Researcher: A tryptophan lies among the charged side chains of this site on holo-(acyl carrier protein) synthase 2 from an unclassified Alistipes. We start from a 68-residue minibinder.

The target sequence is MDRRLIVEPLLPEADALRAVKAADRIASASFAPSRRREYLSWRAIVYRELGPVAIRYAACGAPYLADRPDVCIGVSHGAGRAAVALSDRPCAVDIERYDRDFARVVPRYLTLAERSLGEADPRFGAAAWCAKEVLCKLSGRQGLSLTRDLHLTASGDGWIEGCVGDGEPIRLSVRDLGDAAVVWYL

The starting binder is MTIDEVLAQAEPHPLKFIEDLWLLLADSIDPDEDPDALQRRFQADYAEYAALPTDAERRAFLEELRRR

Co-folded model of the target and the binder:
């Protein structure tokens, strides 16, 4: 299968409801409106791309496709968008809007060396957070320390490199959506 | 960050929950607290939160955390 990242605006609720399974409508009926739109929108993307696959959740909370073990999926949403990564290997995506107060939390998830990778770019806090989320999701491991286990080692235009523990660094793709960063690995 | 925004996460993930709690509770968290200890505390809170079956129970849990 072709590896792909899909990032789209959330569907209007009526369109999302038509695009998913009956079980999804039932499961989301009690959700707050914004949660319901996110839930339905990313499922709509998955079903459009793959047909009505069986979406389940691992113990760690990550979705997987129970009837398509040959397809790996990553899901994120934020900034009025759903993001879906599809691949024949472990993949992940994370999206984060810039207008959260990252300056207050940066010391809790970035070392001094990691902060310097972004220099004066005010968008780096969000992109770096997404990068550590992607590394964590790819690892499948629980309990990883944001400062001691998840490492960002370099960055450039459209990419951040990082690793888990002593592992080989991998290059993550980064895109500026204007009001948010999206970071992924396919 | 508000409780409604935390509840709006369709697919909560431990690190997203921790980020949301850091922003929700920013005024009450000691800025000098060891980041690993803070992360472990909130990972434990996530485990309890994720086990709750309804948004009403999850909201009550977040309100309790904010009062502490």
């Amino acid at each position: 299968m072709d590896r792909r990242l899909i990032v789209e605006p959330l569907l209007p609720e009526a369109d999302a409801l038509r695009a998913v399974k009956a079980a999804d409508r039932i499961a989301s009926a009690s959700f707050a409106p914004s949660r319901r739109r996110e839930y339905l929108s990313w499922r709509a993307i998955v079903y459009r791309e793959l047909g009505p696959v069986a979406i389940r959740y691992a113990a760690c909370g990550a979705p997987y496709l129970a009837d398509r073990p040959d397809v790996c999926i990553g899901v994120s949403h934020g900034a009025g968008r759903a993001a879906v990564a599809l691949s024949d290997r472990p993949c992940a995506v994370d999206i984060e809007r810039y207008d959260r107060d990252f300056a207050r939390v940066v010391p809790r998830y970035l070392t001094l060396a990691e902060r310097s990778l972004g220099e004066a770019d005010p968008r780096f806090g969000a992109a770096a957070w997404c990068a550590k989320e992607v590394l964590c999701k790819l690892s499948g491991r629980q309990g990883l320390s944001l400062t001691r286990d998840l490492h960002l080692t370099a960055s450039g235009d459209g990419w951040i490199e990082g690793c888990v523990g002593d592992g080989e660094p991998i290059r993550l793709s980064v895109r500026d959506l204007g009001d948010a960063a999206v970071v992924w690995y396919l | 960050m508000t409780i409604d925004e935390v509840l709006a996460q369709a697919e909560p993930h431990p690190l997203k929950f921790i980020e949301d709690l850091w922003l929700l509770l920013a005024d009450s968290i000691d800025p000098d607290e060891d980041p690993d200890a803070l992360q472990r505390r909130f990972q434990a809170d996530y485990a309890e939160y994720a086990a709750l079956p309804t948004d009403a129970e999850r909201r009550a849990f977040l309100e309790e955390l904010r009062r502490r």

Modeller: That tryptophan is the target's W129. All structures and outcomes here come from prediction, with no binding measured. Each variant is compared with the template, the best design so far.

Researcher: Is the binder with P14->I and L15->V predicted to bind more strongly?

Modeller: No, it appears to bind far more weakly, with no reliable placement on the target. In the template's second helix, P14 hardly makes contact, while L15 rests against target E133, C136 and L146. Shorter valine may underfill that space, though losing proline could also matter.

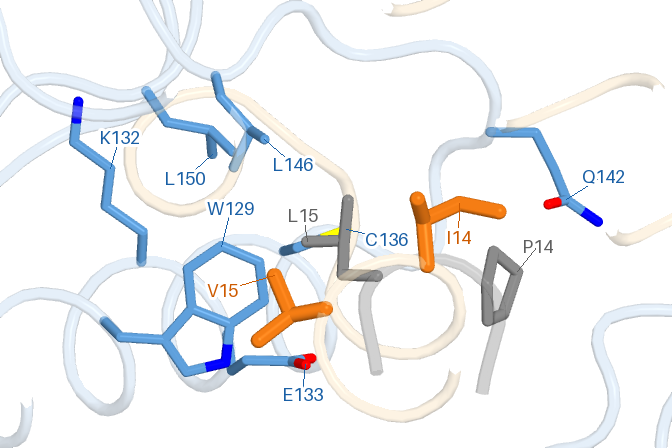
L15->V and P14->I, laid onto the earlier pose near target E133, C136 and L146, with old side chains gray, new ones orange and target residues blue. In every panel, a dashed line is a polar contact in that particular model; the text goes by what most predictions agree on, which may be fewer bonds.

Researcher: Is the variant with W22->F, P31->D, L38->V and Q43->Y a stronger binder?

Modeller: Yes, it is predicted to be stronger and becomes the template. F22 keeps tryptophan's contacts with target V105, R108, W129 and L146, losing Y109. In the following loop, D31 adds a salt bridge to target R108. In the third helix, V38 lets go of that arginine and Y43 settles against target G143. Any of these could contribute.

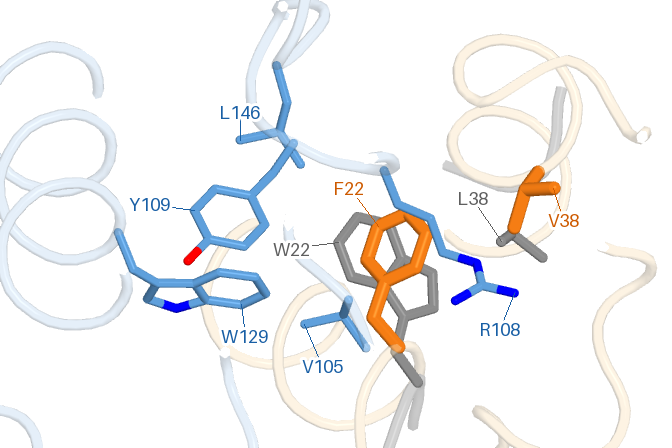
W22->F and L38->V near target V105, R108, Y109, W129 and L146.

Researcher: Are A10->P and E19->L better, worse or the same?

Modeller: Better in the prediction, so both carry forward. Binder E19 hydrogen-bonds to target W129 but sits near the acidic D94, E96 and E133. Leucine plausibly relieves that repulsion, and it packs against target E96, F102 and W129. In the first loop, P10 adds contact with target R35 and H77.

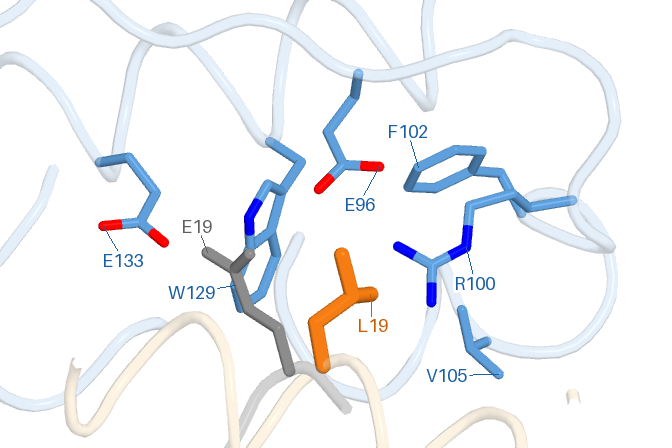
E19->L among target E96, F102, W129 and E133.

Researcher: What is the expected outcome of D20->E, I29->D and E48->R?

Modeller: Probably diminished binding. E20 preserves the salt bridge to target R100, and position 48 makes no lasting contact either way. Loop residue I29 lies against target R108 and shares a backbone hydrogen bond with it, whereas aspartate only grazes it. That loss may contribute.

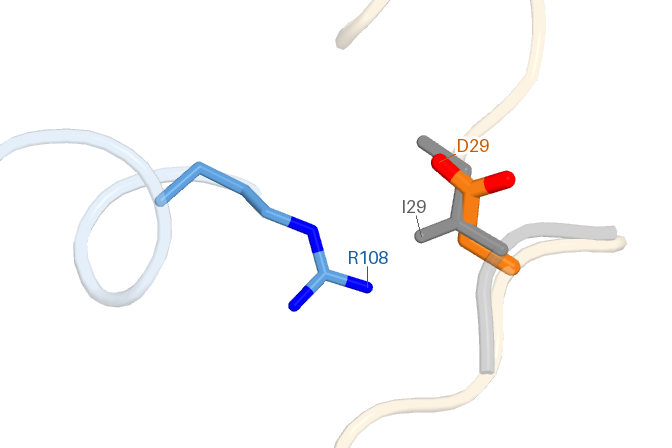
I29->D beside target R108.

Researcher: Is the variant with P10->Y, L15->Y and L19->W predicted to bind more strongly?

Modeller: No, it appears far weaker. Y10 finds target Y39 and W42. Y15 leaves target W129, E133 and L146 for R141 and Q142, while W19 moves onto the residues it vacates. Binder D20 also loses its salt bridge. The large rings seem to displace the second helix's usual contacts.

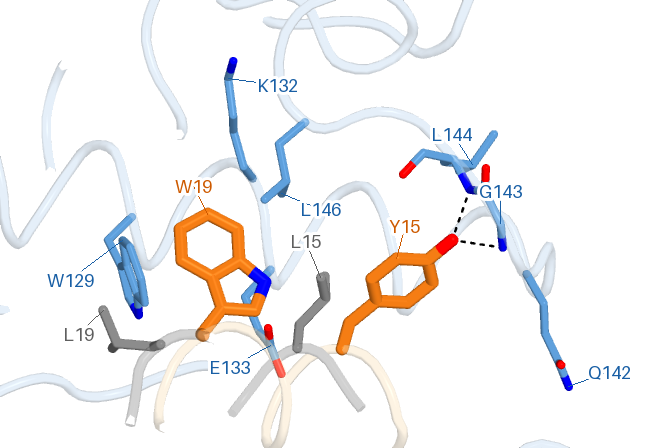
L15->Y and L19->W near target W129, E133, Q142 and L146.

Researcher: Do L19->R, F22->Q and I29->W make a stronger binder?

Modeller: No, it is predicted to bind about as well, so the template stays. R19 gives up target F102 but forms salt bridges with D94, E96 and E133, while binder K16 loses its own to D94. Q22 loses target L146, and W29 still lies against R108. Gains and losses may cancel.

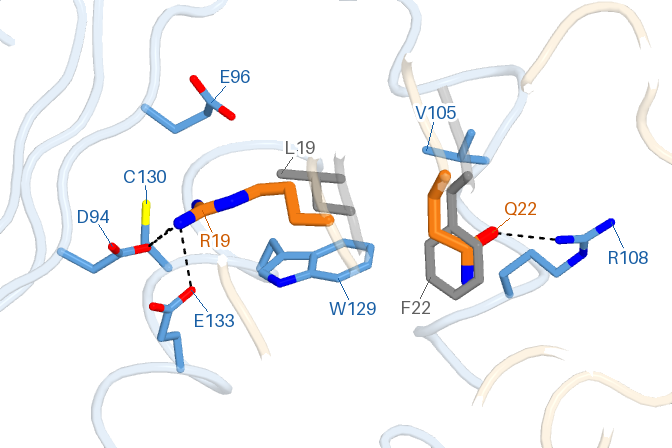
L19->R and F22->Q near target D94, E96, V105, W129 and E133.

Researcher: Are H13->E and I29->D better, worse or the same?

Modeller: The same, by prediction, and neither is kept. Loop position 13 goes from no stable contact to a negative charge near target E133, and D29 drops isoleucine's hold on target R108. Both look unfavorable, so the contacts don't explain the tie.

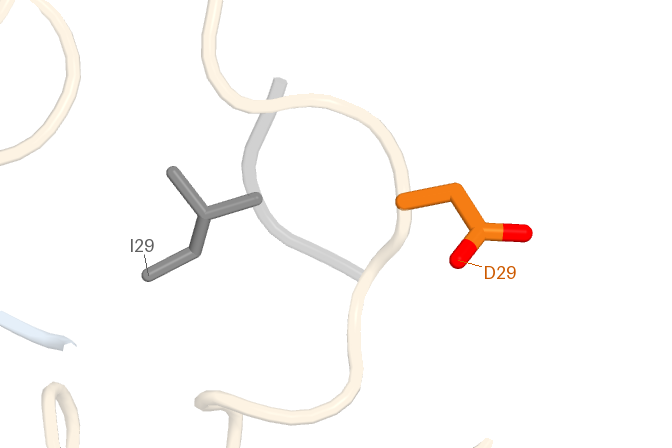
I29->D, with the old binder laid onto the new pose and no target residue close enough to draw.

Researcher: What is the expected outcome of P10->I, E11->D and F22->M?

Modeller: Probably unchanged binding, leaving the template in place. I10 keeps target R35 but loses H77, and position 11 stays free. M22 retains target V105 and R108 without reaching W129 or L146, so the ring seems dispensable in this combination.

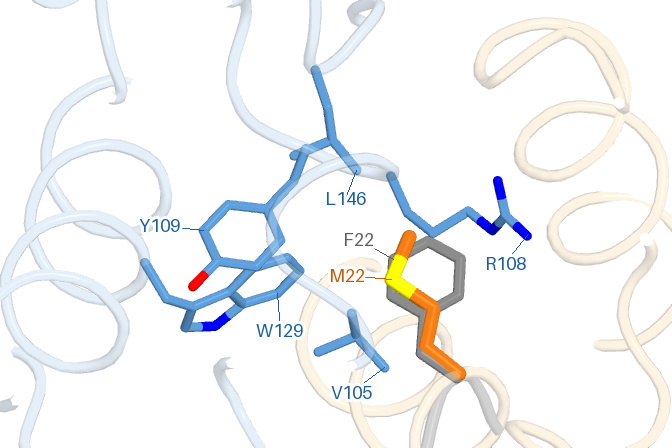
F22->M near target V105, R108, W129 and L146.

Researcher: Is the variant with H13->E, A26->K and Y49->F predicted to bind more strongly?

Modeller: Yes, it appears to, and it becomes the template. Late in the second helix, K26 keeps alanine's contacts with target R104 and reaches D101 to form a salt bridge. Binder F22 also picks up target Y109. E13 again sits near target E133, and position 49 stays off the interface, making lysine the likeliest contributor.

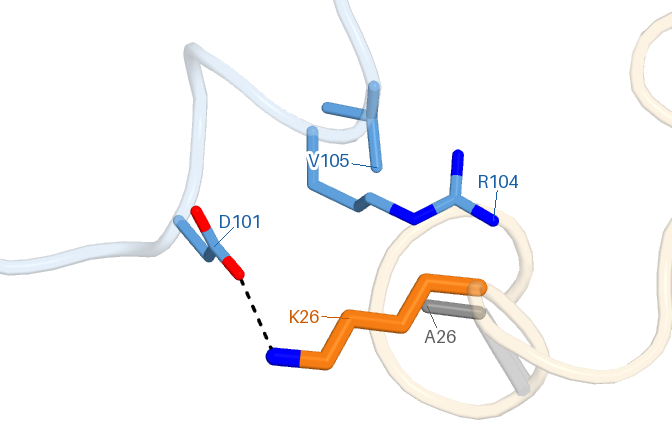
A26->K beside target D101, R104 and V105.

Researcher: Do E11->R and D27->L make a stronger binder?

Modeller: No, the model makes it weaker. R11 merely brushes target R35, where glutamate had no firm contact. Leucine cannot keep D27's salt bridge to target R104, and binder K26 loses its bridge to D101 too. Losing these neighboring charge pairs is a plausible cause.

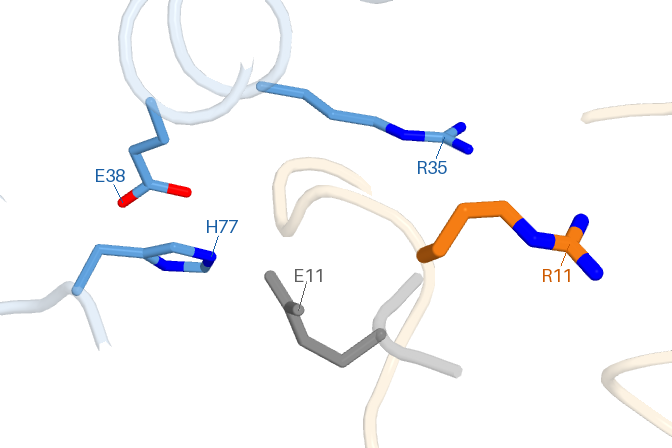
E11->R near target R35, E38 and H77.

Researcher: Are E11->D, F22->Y, K26->A and I29->M better, worse or the same?

Modeller: Worse, as predicted. D11 gains a hydrogen bond to target Y57, but Y22 loses target Y109 and L146, and A26 cannot pair with D101. M29 stays against target R108 without the backbone hydrogen bond. The cost may be shared.

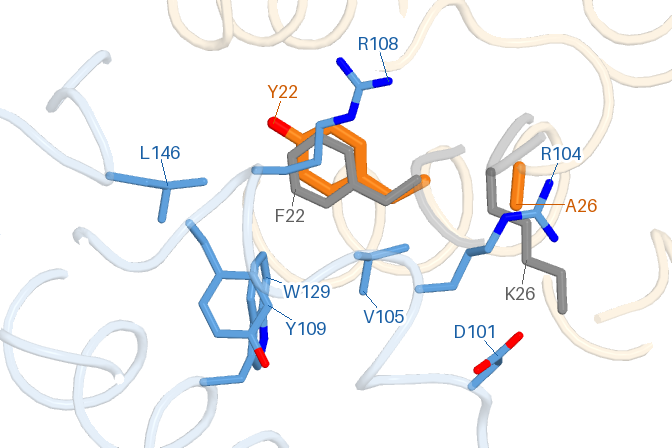
F22->Y and K26->A near target D101, R104, Y109 and L146.

Researcher: What is the expected outcome of L15->I, L19->R and D20->E?

Modeller: Probably greatly diminished binding. Isoleucine, branched nearer the backbone than leucine, loses target W129 and L146. E20 keeps target R100 but approaches the like-charged E96. R19 again pairs with the target's acids, and binder K16 now loses both its salt bridges. An earlier variant tolerates R19, so arginine alone is an unlikely explanation.

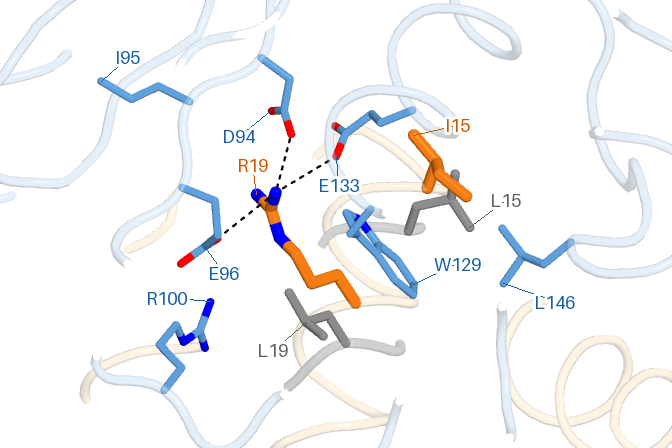
L19->R and L15->I near target D94, E96, W129, E133 and L146.

Researcher: Is the variant with L15->K, P35->N and D36->E predicted to bind more strongly?

Modeller: No, it appears much weaker. K15 also loses target W129 and L146, greasy neighbors that suit a charge poorly. In the third helix, N35 trades packing on target T147 for hydrogen bonds to P107 and R108. E36 keeps target S145 but loses the salt bridge to R148.

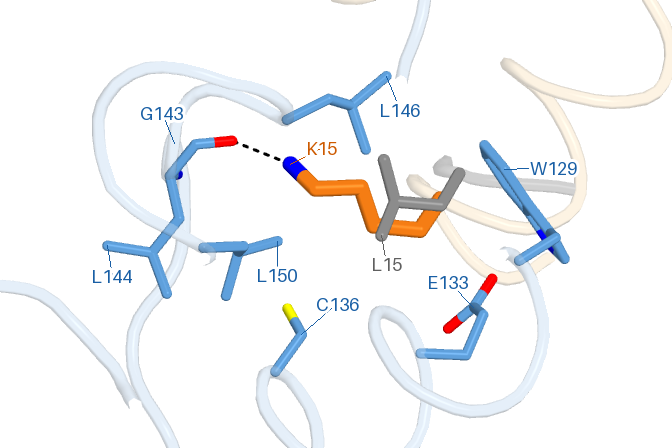
L15->K among target W129, E133, C136 and L146.

Researcher: Do L15->E, L23->R, D34->W and Y43->H make a stronger binder?

Modeller: No, it is predicted to be far weaker and has no dependable pose, so only the template offers clues. Glutamate would land beside target E133. Arginine would approach target R100, where L23 packs along with D101 and V105. Tryptophan removes D34's salt bridge to target R148, while Y43 has little contact to lose.

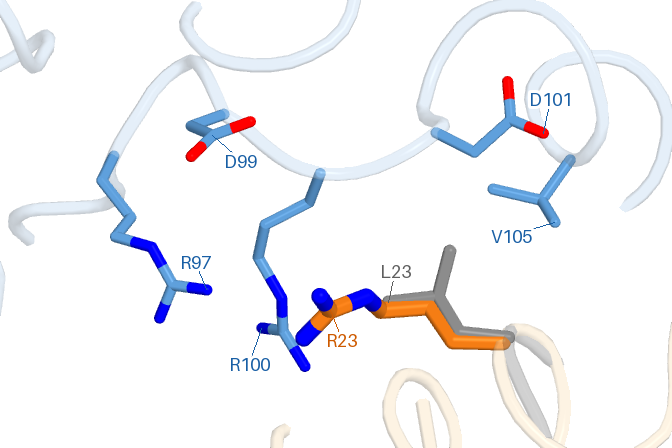
L23->R, laid onto the earlier pose near target R100, D101 and V105.

Researcher: Are A8->V, F22->L and D36->L better, worse or the same?

Modeller: Worse in the model. Position 8, in the first helix, only skims the target either way. L22 loses target Y109, W129 and L146. L36 still touches target R148 but can form neither the salt bridge nor the hydrogen bond to S145. Either replacement could be costly.

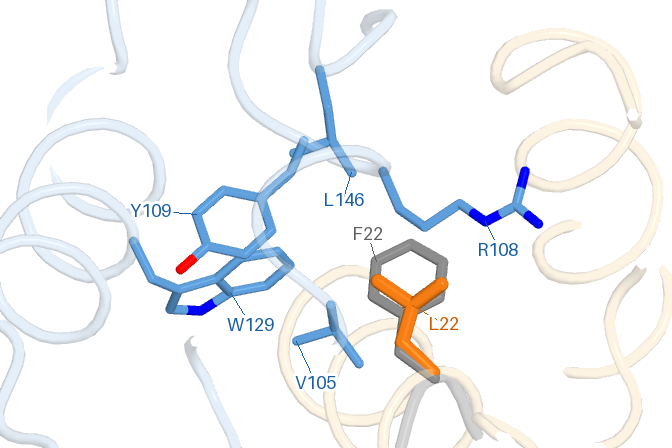
F22->L near target V105, R108, Y109, W129 and L146.

Researcher: What is the expected outcome of L25->H and K26->A?

Modeller: Probably diminished binding. Position 25 makes no consistent contact before or after. A26 still touches target R104 but loses the backbone hydrogen bond and the D101 salt bridge. That supports a role for lysine, although histidine could affect the binder's own fold.

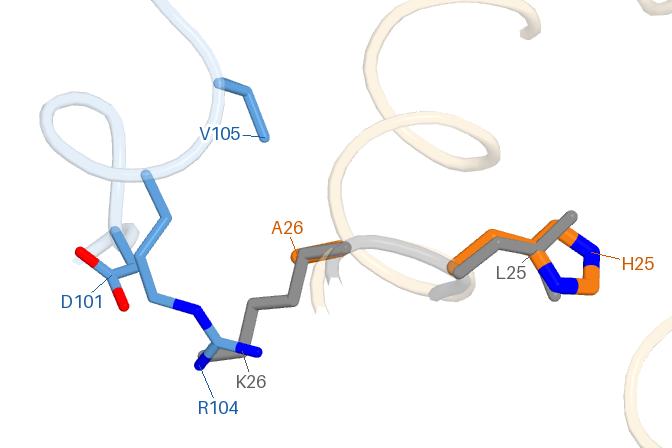
K26->A and L25->H near target D101, R104 and V105.

Researcher: Is the variant with K16->M and I29->D predicted to bind more strongly?

Modeller: No, it appears far weaker. Binder K16 forms salt bridges with target D94 and E96 and hydrogen-bonds to the backbone of I95. Uncharged methionine loses all of this. D29 leaves target R108, but an earlier variant tolerates that, so suspicion falls mainly on the missing lysine.

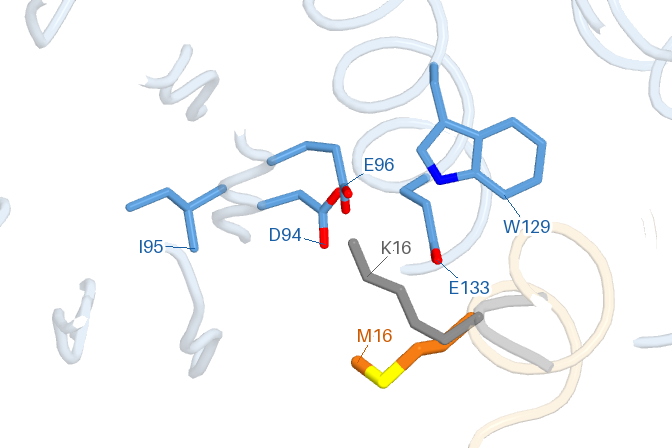
K16->M near target D94, I95, E96 and E133.

Researcher: Do E11->H, F22->M, L23->A and R40->H make a stronger binder?

Modeller: No, a weaker one by prediction. H11 gains target Y57 and G61, and H40 removes a positive charge near target R148. However, M22 loses target V105, Y109 and W129, and little A23 scarcely reaches R100 or V105. Thinner packing along the second helix probably outweighs the gains.

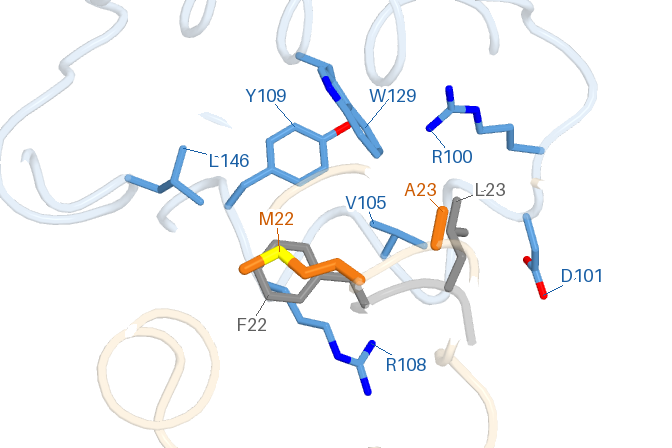
F22->M and L23->A near target R100, V105, Y109 and W129.

Researcher: Which design is best overall?

Modeller: The current template, carrying A10->P, H13->E, E19->L, W22->F, A26->K, P31->D, L38->V, Q43->Y and Y49->F. It is predicted to bind far better than the start, with a confidently modelled interface.

Its sequence is MTIDEVLAQPEPEPLKFILDLFLLLKDSIDDDEDPDAVQRRFYADYAEFAALPTDAERRAFLEELRRR

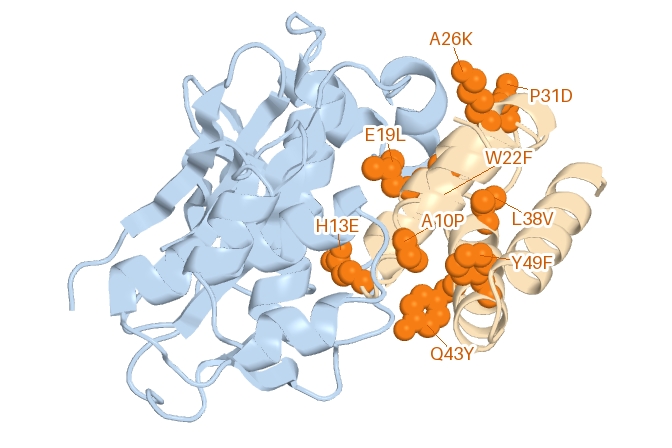
The final complex, with the target pale blue, the binder pale orange and side chains that differ from the start as orange spheres.

Researcher: What does this target want from a binder?

Modeller: The predictions favor a helix laying nonpolar side chains at binder positions 15, 19, 22 and 23 across target F102, V105, W129 and L146. Leucine suits 15, where every alternative accompanies a large predicted loss, though always alongside other replacements. Leucine also suits 19 and 23, and phenylalanine suits 22, with some latitude at 19 and 22.

Around that patch, they favor complementary charges: binder K16 for target D94 and E96, K26 for D101, and acids at 20, 27, 31, 34 and 36 for target R100, R104, R108 and R148. They argue against large rings at 15 and 19 together, an acid at 19, trimming 23 or 26 to alanine, and removing the charge at 16, 27 or 36.